A binder for the DUF1344 domain-containing protein from Rhodospirillales faces a mixed chemical problem. The site lies mostly on strands, where small hydroxyl-bearing and aliphatic side chains sit among glutamates, and it is bordered by loops and a nonpolar helical stretch. A helical partner has to cover the nonpolar patches while supplying partners for the polar groups it shields from water. All structures and binding effects described here were computed, and none was measured.

Target sequence: MKKLITALSVFAFLGFAGAAHAAEASGRIAMADPGTSTLTLEDGTTFEVVEGVPLDGLAPGTEVTVSYEEQDGKNVATSIAPAQ

Starting binder sequence: SAAAIVRALTSTIIGIVDTLRALRRMGGSEEVERRERELRKILRELQRLNQEALEEVVREANS

Predicted structure:
């Protein structure tokens, strides 16, 4: 119990320290490919989407907001929400 | 703020995903598999919270 809470707290602190590179982007979907876990917006911005985020319901033309972080020159997306 | 929560969860989720990738490379000892199951449970919870927080960011932008 205590070790799990401590581990989660360490992850939260590391995430907070890394949050300076995290951002949100909004745009219309140009392509979503579940086979490669890739999402591309119409402005050309391309994301690698982490496991567990569903892509098969995201159609081209859908306006979305994407939560991501730049890692090793790549945009890594953790969440995608429709932008009303 | 919801945006700060989204950013913190994003960084934490990516860290956990990287850890899972490392564990999968180590292969299938019982201890490694237990660690993977524990991290996947945490990952699912954080992804749910991140989605909820991102939806709040969207709602605030639309108000």
């Amino acid at each position: 119990m205590k070790k799990l809470i401590t581990a989660l707290s360490v992850f939260a602190f590391l995430g907070f320290a890394g949050a300076a590179h995290a951002a949100e982007a909004s745009g219309r979907i140009a392509m979503a490919d579940p086979g490669t876990s890739t999402l591309t917006l119409e402005d050309g911005t391309t994301f690698e989407v982490v496991e567990g985020v569903p892509l098969d319901g995201l159609a081209p033309g859908t306006e979305v907001t994407v939560s991501y972080e730049e890692q090793d020159g790549k945009n890594v997306a953790t969440s995608i929400a429709p932008a009303q | 703020s919801a945006a700060a929560i989204v950013r913190a969860l994003t960084s934490t989720i990516i860290g956990i995903v990287d850890t899972l990738r490392a564990l999968r490379r180590m292969g299938g000892s019982e201890e490694v598999e237990r660690r993977e199951r524990e991290l996947r449970k945490i990952l699912r919870e954080l992804q749910r919270l991140n989605q909820e927080a991102l939806e709040e960011v969207v709602r605030e932008a639309n108000s």

The starting design, a 63-residue minibinder, met the target with two helices. At each step, a script introduced mutations into the running best, and the variant was compared with that design. Residues belong to the binder unless identified as the target's.

## Step 1: N62D

N62D reduced predicted binding. Near the end of helix 2, asparagine had only grazed target Q84, whereas aspartate packed against it. A negative charge beside the target's C-terminus may have been unwelcome, but the closer contact did not itself explain the decline.

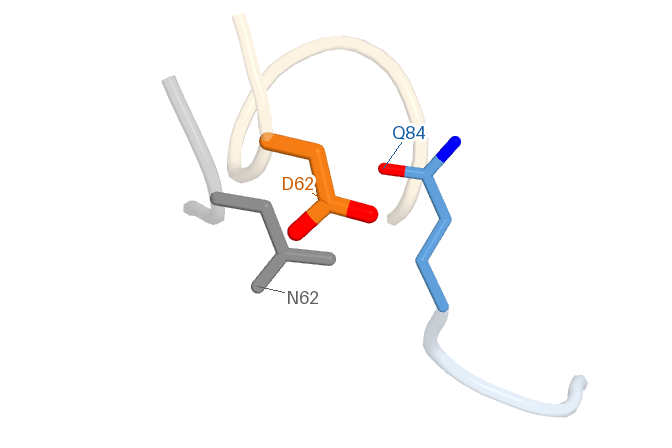
N62D beside target Q84, with the old side chain in gray, the new one in orange and target residues in blue. These views use one predicted model apiece and draw its polar contacts as dashes; some don't hold up in repeat predictions, and the text doesn't count them.

## Step 2: T19D

T19D improved predicted binding and entered the running best. This helix 1 threonine had brushed target F11, and the aspartate made no lasting target contact. Elsewhere, T12 gained packing against target L14, and Q47 against target G52. The benefit therefore seemed indirect, perhaps a small adjustment in how the helices sat.

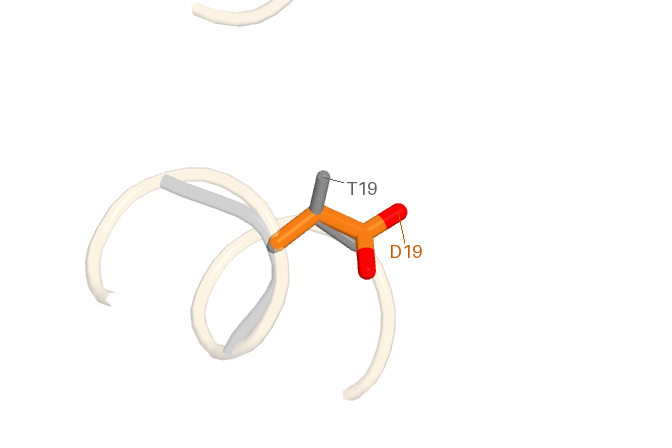
T19D, with the old binder overlaid on the new pose and no target residue near enough to draw.

## Step 3: S11P

With S11P, the design came out behind in the prediction. The helix 1 serine had hydrogen-bonded to target E69 and to the backbone of target G18 and A19. Proline, which cannot donate a hydrogen bond, only skimmed target A19, A22 and E69. The salt bridge from R7 to target E24 also disappeared, and these polar losses together may have caused the decline.

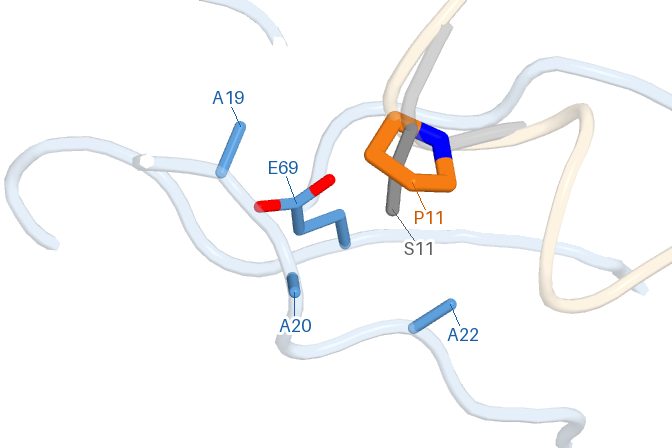
S11P near target A19, A20, A22 and E69, with the old binder overlaid on the new pose.

## Step 4: A8L+L43N+E52H

A8L+L43N+E52H scored far below the running best. A8 in helix 1 had rested on target F11. In helix 2, L43 had lain against target E51, and E52 had formed a salt bridge with target K3. The variant could not be placed reliably, and added bulk, lost hydrophobicity and lost charge were all possible causes.

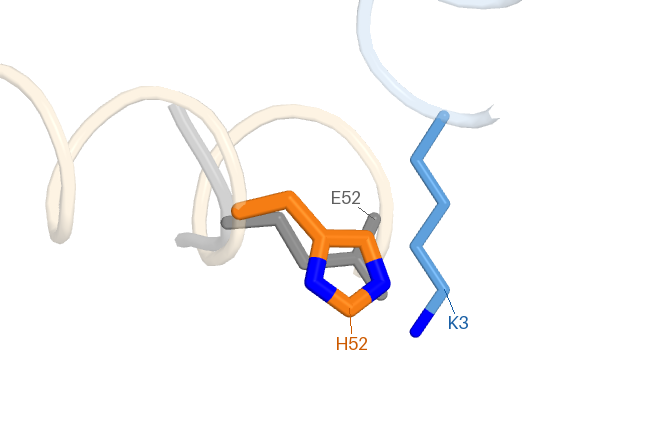
E52H near target K3, with the variant overlaid on the earlier pose.

## Step 5: I13W

I13W was expected to make a much weaker binder. The helix 1 isoleucine had packed against target T78, and with tryptophan no dependable binding arrangement emerged. The indole was probably too large for a place so close to the target strand.

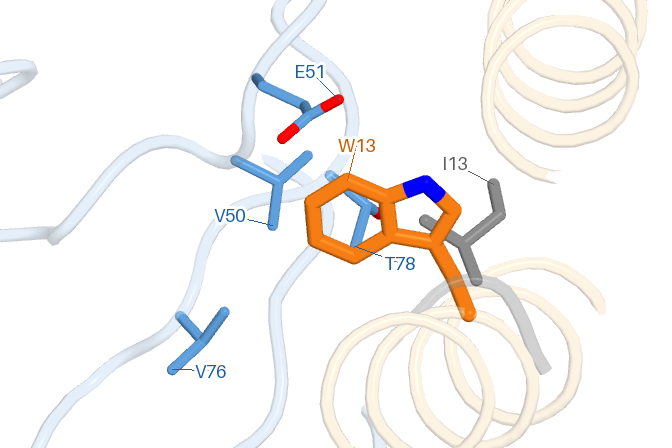
I13W among target V50, E51, V76 and T78, with the variant overlaid on the earlier pose.

## Step 6: I14W

Predicted binding fell sharply with I14W. This isoleucine had covered target V76, T78 and the side chain of target E69, while the variant's placement was uncertain. That shallow surface appeared to suit a compact aliphatic group better than a broad ring.

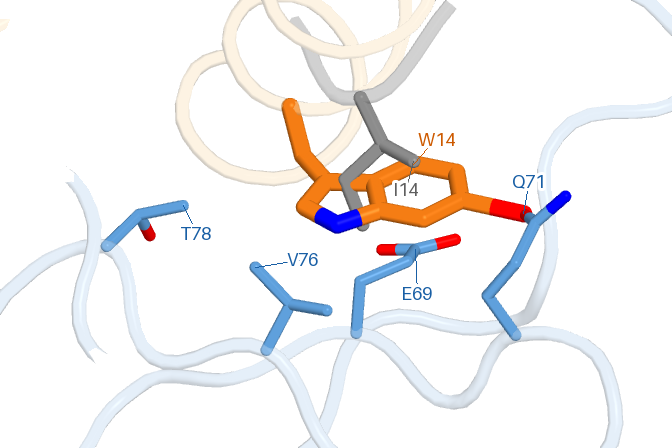
I14W with target E69, Q71, V76 and T78.

## Step 7: R21M+L43D+N62R

R21M+L43D+N62R came out far behind in the prediction, with no trustworthy pose. Methionine could not preserve the salt bridge from R21 in helix 1 to target E48, and aspartate introduced a like charge where L43 had met target E51. N62 had only grazed target A83 and Q84. Electrostatic mismatch was plausible, although no single mutation could be blamed.

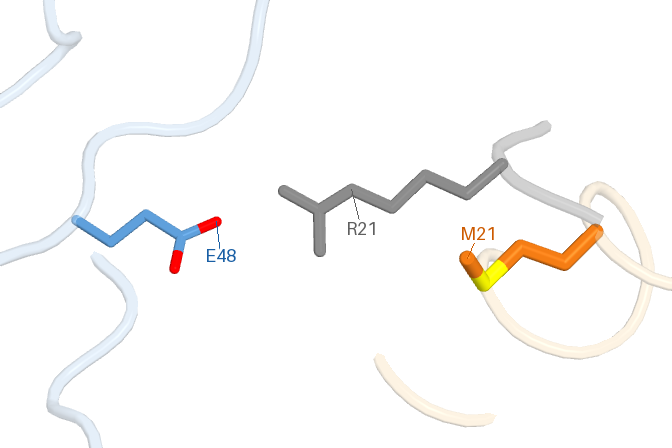
R21M near target E48, with the variant overlaid on the earlier pose.

## Step 8: E52D+L54F+E56D

E52D+L54F+E56D was expected to reduce affinity greatly, and the complex was poorly defined. L54 in helix 2 had nestled among target T65, S67, S79, I80 and A81, where phenylalanine may not have fitted. The aspartates, which favor helices less than glutamate does, also shortened the side chains that had paired with target K3 (E52) and brushed target L4 (E56). These effects could not be separated.

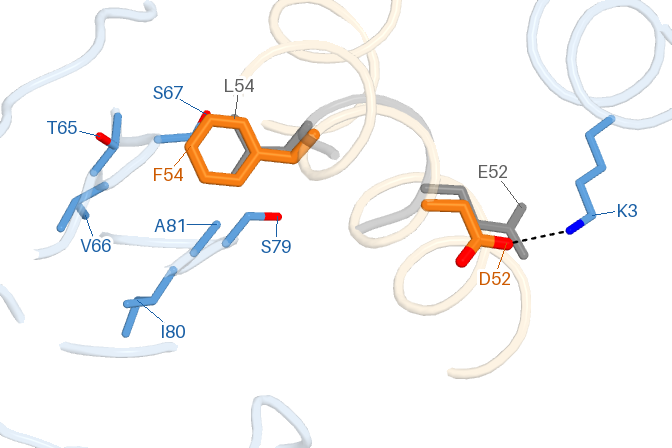
L54F and E52D with target K3, T65, S67, S79, I80 and A81.

## Step 9: I14V+R24Q+L46M

I14V+R24Q+L46M left predicted binding essentially unchanged and was not retained. Valine kept the packing on target E69 and V76 but no longer reached target T78. Q24 in helix 1 gave up the salt bridge to target E51, and M46 in helix 2 lost leucine's contact with target V10. Meanwhile, T10 gained contact with target E69 and Q47 left target G52. The lost interactions were apparently dispensable or compensated in this combination.

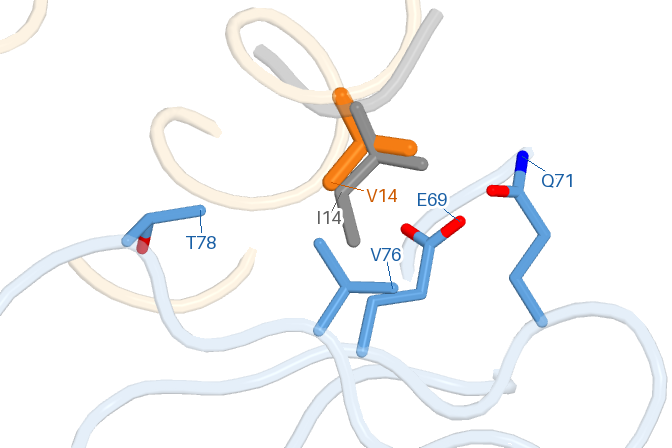
I14V with target E69, Q71, V76 and T78.

## Step 10: I5L+N50D+E52L

I5L+N50D+E52L strongly reduced predicted binding and yielded no reliable pose. I5 in helix 1 had lightly touched target L4, A7 and L8. In helix 2, N50 had hydrogen-bonded to target T78, and aspartate replaced its neutral amide with a charge that cannot donate such a bond. E52L also removed the pairing with target K3, so the cause remained ambiguous.

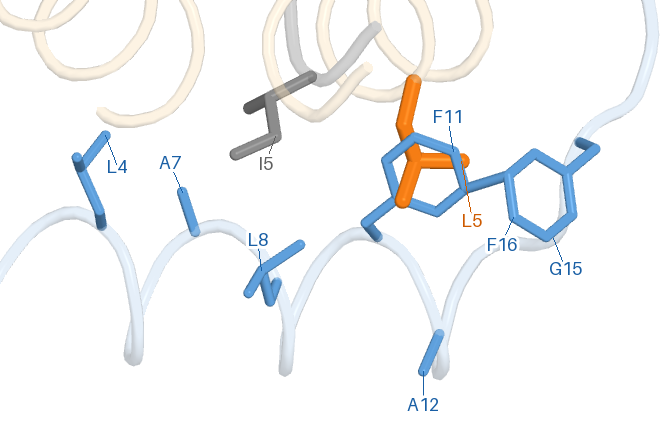
I5L near target L4, A7, L8 and F11, with the variant overlaid on the earlier pose.

## Step 11: R7I

The R7I variant scored far below the running best. Isoleucine preserved this helix 1 position's packing on target A22, but lost both the packing and the salt bridge with target E24. Distant contacts, from Q47 to target G52 and from V58 to target T65, went too. The long, charged arginine thus seemed to help seat the whole binder.

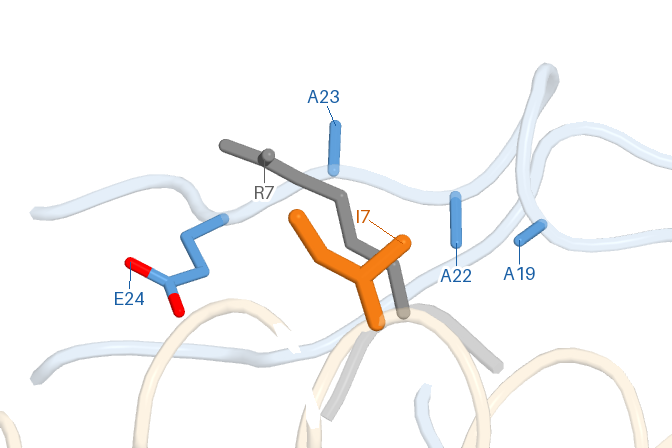
R7I with target A19, A22, A23 and E24.

## Step 12: N50Y

N50Y was expected to weaken binding severely. Asparagine had hydrogen-bonded to target T78, and the tyrosine variant found no convincing position. Tyrosine can also form hydrogen bonds, but its rigid ring probably carried the hydroxyl too far and crowded the strand.

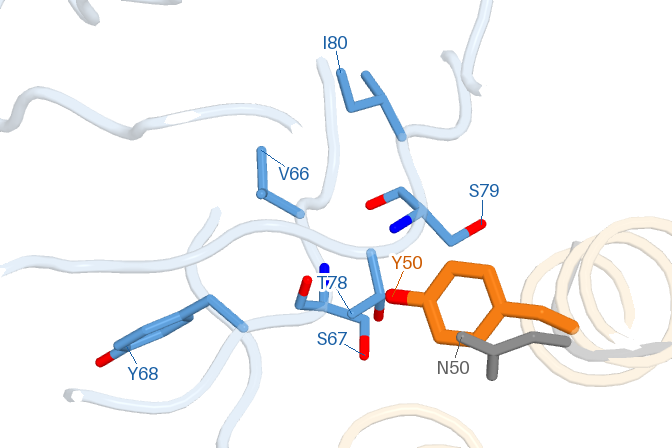
N50Y near target S67, Y68, T78 and S79, with the variant overlaid on the earlier pose.

## Step 13: E55W

E55W put the design behind in the prediction. The helix 2 glutamate had scarcely reached target A81, whereas tryptophan packed on target A81 and P82. The new contacts did not account for the result, and showed that covering more surface need not help.

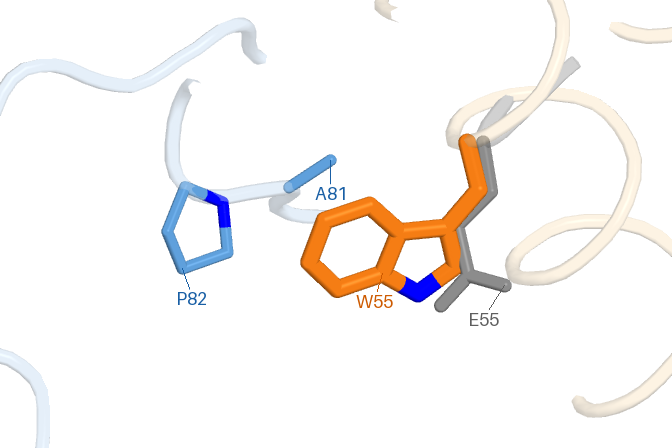
E55W with target A81 and P82.

## Step 14: A3K+S11P+I42E

A3K+S11P+I42E scored about level with the running best and was set aside. K3 in helix 1, like the alanine before it, only grazed target E24, and position 42 in helix 2 made no lasting target contact with either side chain. P11 again forfeited serine's hydrogen bonds, but here it packed on target G18, and R7 kept its salt bridge. The cost of proline evidently depended on context.

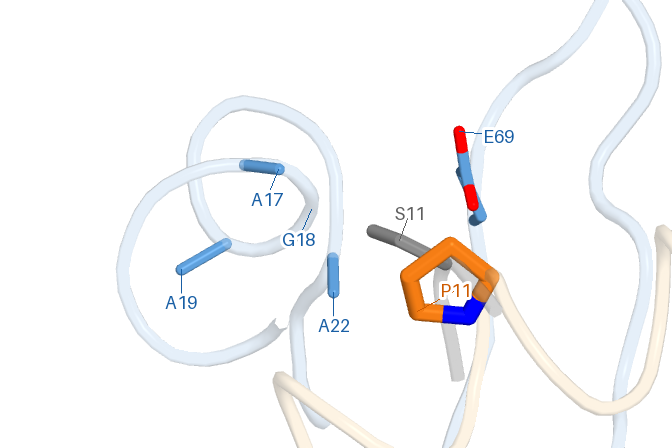
S11P with target A17, G18, A19, A22 and E69.

## Step 15: T10V+I14F+L20K

Predicted binding was greatly reduced by T10V+I14F+L20K, all in helix 1, and the pose became uncertain. T10 had packed on target A22, Y68 and T78 and hydrogen-bonded to target S67 and T78, using a hydroxyl that valine lacks. I14F placed another ring at the position facing target V76, while L20 had only brushed target E51. Either of the first two mutations was a plausible cause, though neither was isolated.

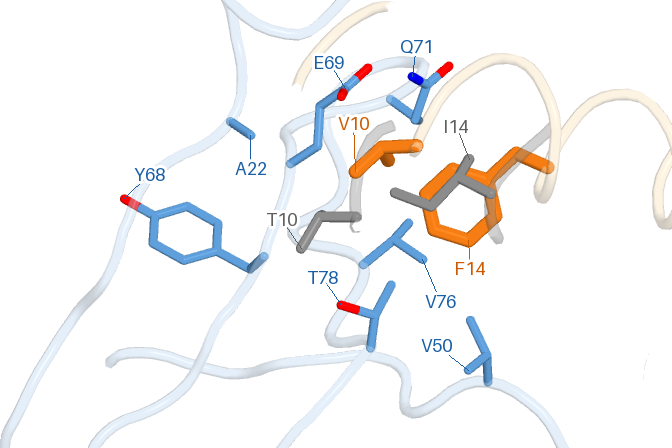
T10V and I14F near target A22, Y68, E69, V76 and T78, with the variant overlaid on the earlier pose.

## Step 16: N50A

N50A came out far behind in the prediction. Alanine could not hydrogen-bond to target T78, and the variant had no dependable placement. Since a methyl group is unlikely to crowd anything, this result suggested a need for the polar contact itself.

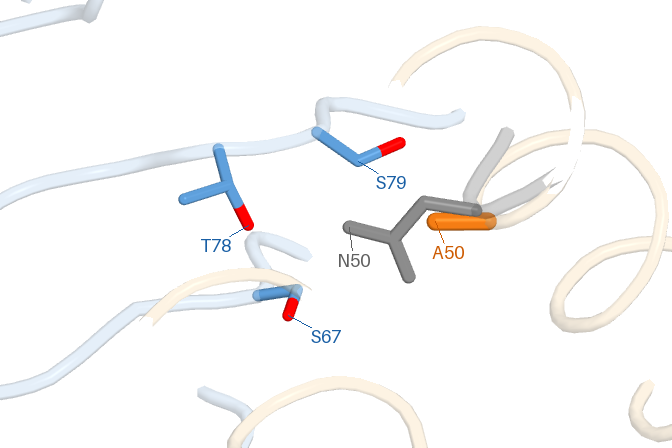
N50A near target S67, T78 and S79, with the variant overlaid on the earlier pose.

## Step 17: V6I+R40Y+E55M

V6I+R40Y+E55M was expected to be a far weaker binder, and its complex was unresolved. The original contacts were all marginal: V6 in helix 1 with target E24 and S67, and, in helix 2, R40 with target E51 and E55 with target A81. They offered no clear explanation for so large a loss.

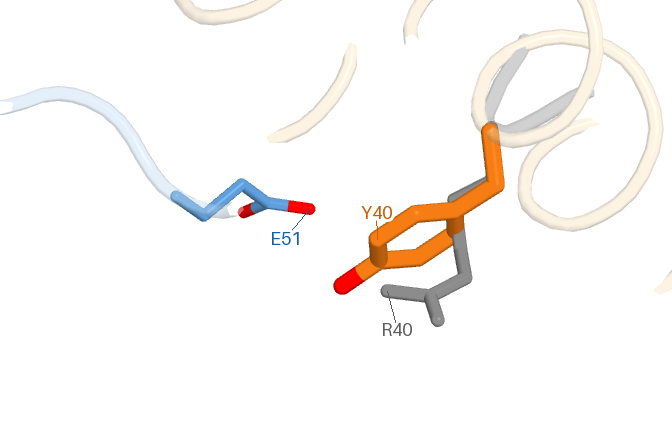
R40Y near target E51, with the variant overlaid on the earlier pose.

## Step 18: N50Q

N50Q was expected to enhance affinity and joined T19D in the running best. Glutamine kept the hydrogen bond to target T78 and added packing on target S79. This came despite T10 losing its hydrogen bond and packing with target T78, and L54 leaving target S67. Set against tyrosine and alanine, the result suggested that the site favored a neutral amide, with the extra methylene giving useful reach.

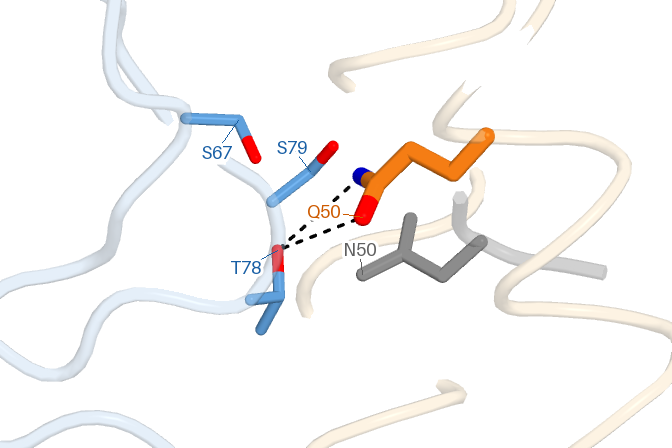
N50Q with target S67, T78 and S79.

## Step 19: A3L+S11P+T12I

A3L+S11P+T12I scored above the running best and replaced it. In helix 1, L3 packed against target E24, which alanine had only grazed. P11 exchanged serine's hydrogen bond to target E69 for packing on target G18. I12 gave up threonine's contact with target L14 and lightly touched target F11, while I14 lost a contact with target Q71. Better nonpolar coverage may have helped, but the credit belonged to the combination, particularly as proline alone had reduced predicted binding.

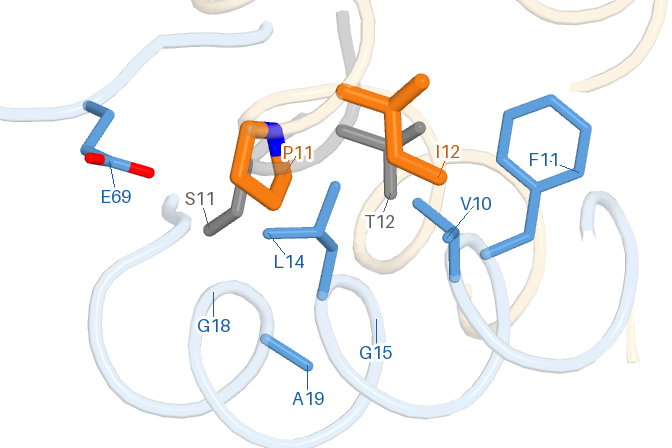
S11P and T12I with target F11, L14, G15, G18, A19 and E69.

## What the predictions favored

The best design overall carried A3L+S11P+T12I+T19D+N50Q. It scored far above the starting design, and its interface was predicted with confidence.

Final binder sequence: SALAIVRALTPIIIGIVDDLRALRRMGGSEEVERRERELRKILRELQRLQQEALEEVVREANS

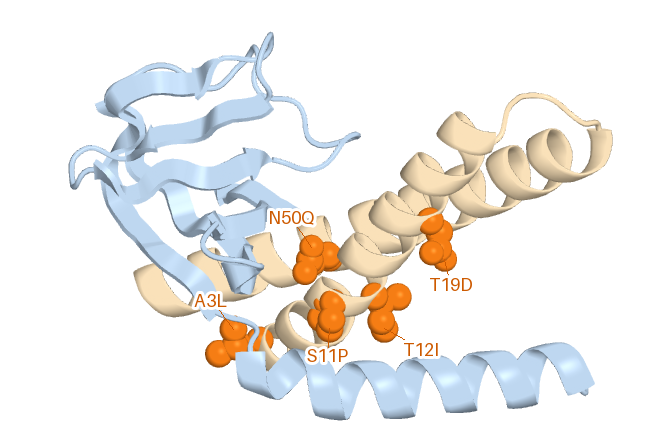
The final complex, with the target in pale blue, the binder in pale orange and side chains that differ from the start as orange spheres.

The predictions favored a close, mixed fit along the target's strands. On helix 2, position 50 called for a neutral amide, preferably glutamine, facing target T78 and S79. Beside it, Q51 hydrogen-bonded to target S79 and the backbone of target I80, and Q47 to the backbone of target E51, although neither was varied. Aliphatic side chains supplied the packing: I13 and I14 around target T78 and V76, V17 on target V50, and L54 across target T65 and S79 to A81.

On helix 1, the clearest charge preference was for R7 opposite target E24. R21 and R24 paired with target E48 and E51, but R21 was never tested alone and R24 could be lost in one combination. T10 remained against target A22 and Y68. Aspartate was favored at position 19, off the contact surface, while L3, P11 and I12 were supported only as a set.

The changes to avoid were tryptophan at positions 13, 14 and 55, tyrosine or alanine at 50, isoleucine at 7, aspartate at 62 and, less certainly, phenylalanine at 14 or 54. Overall, the predictions favored compact aliphatic groups and well-placed polar partners over added aromatic bulk.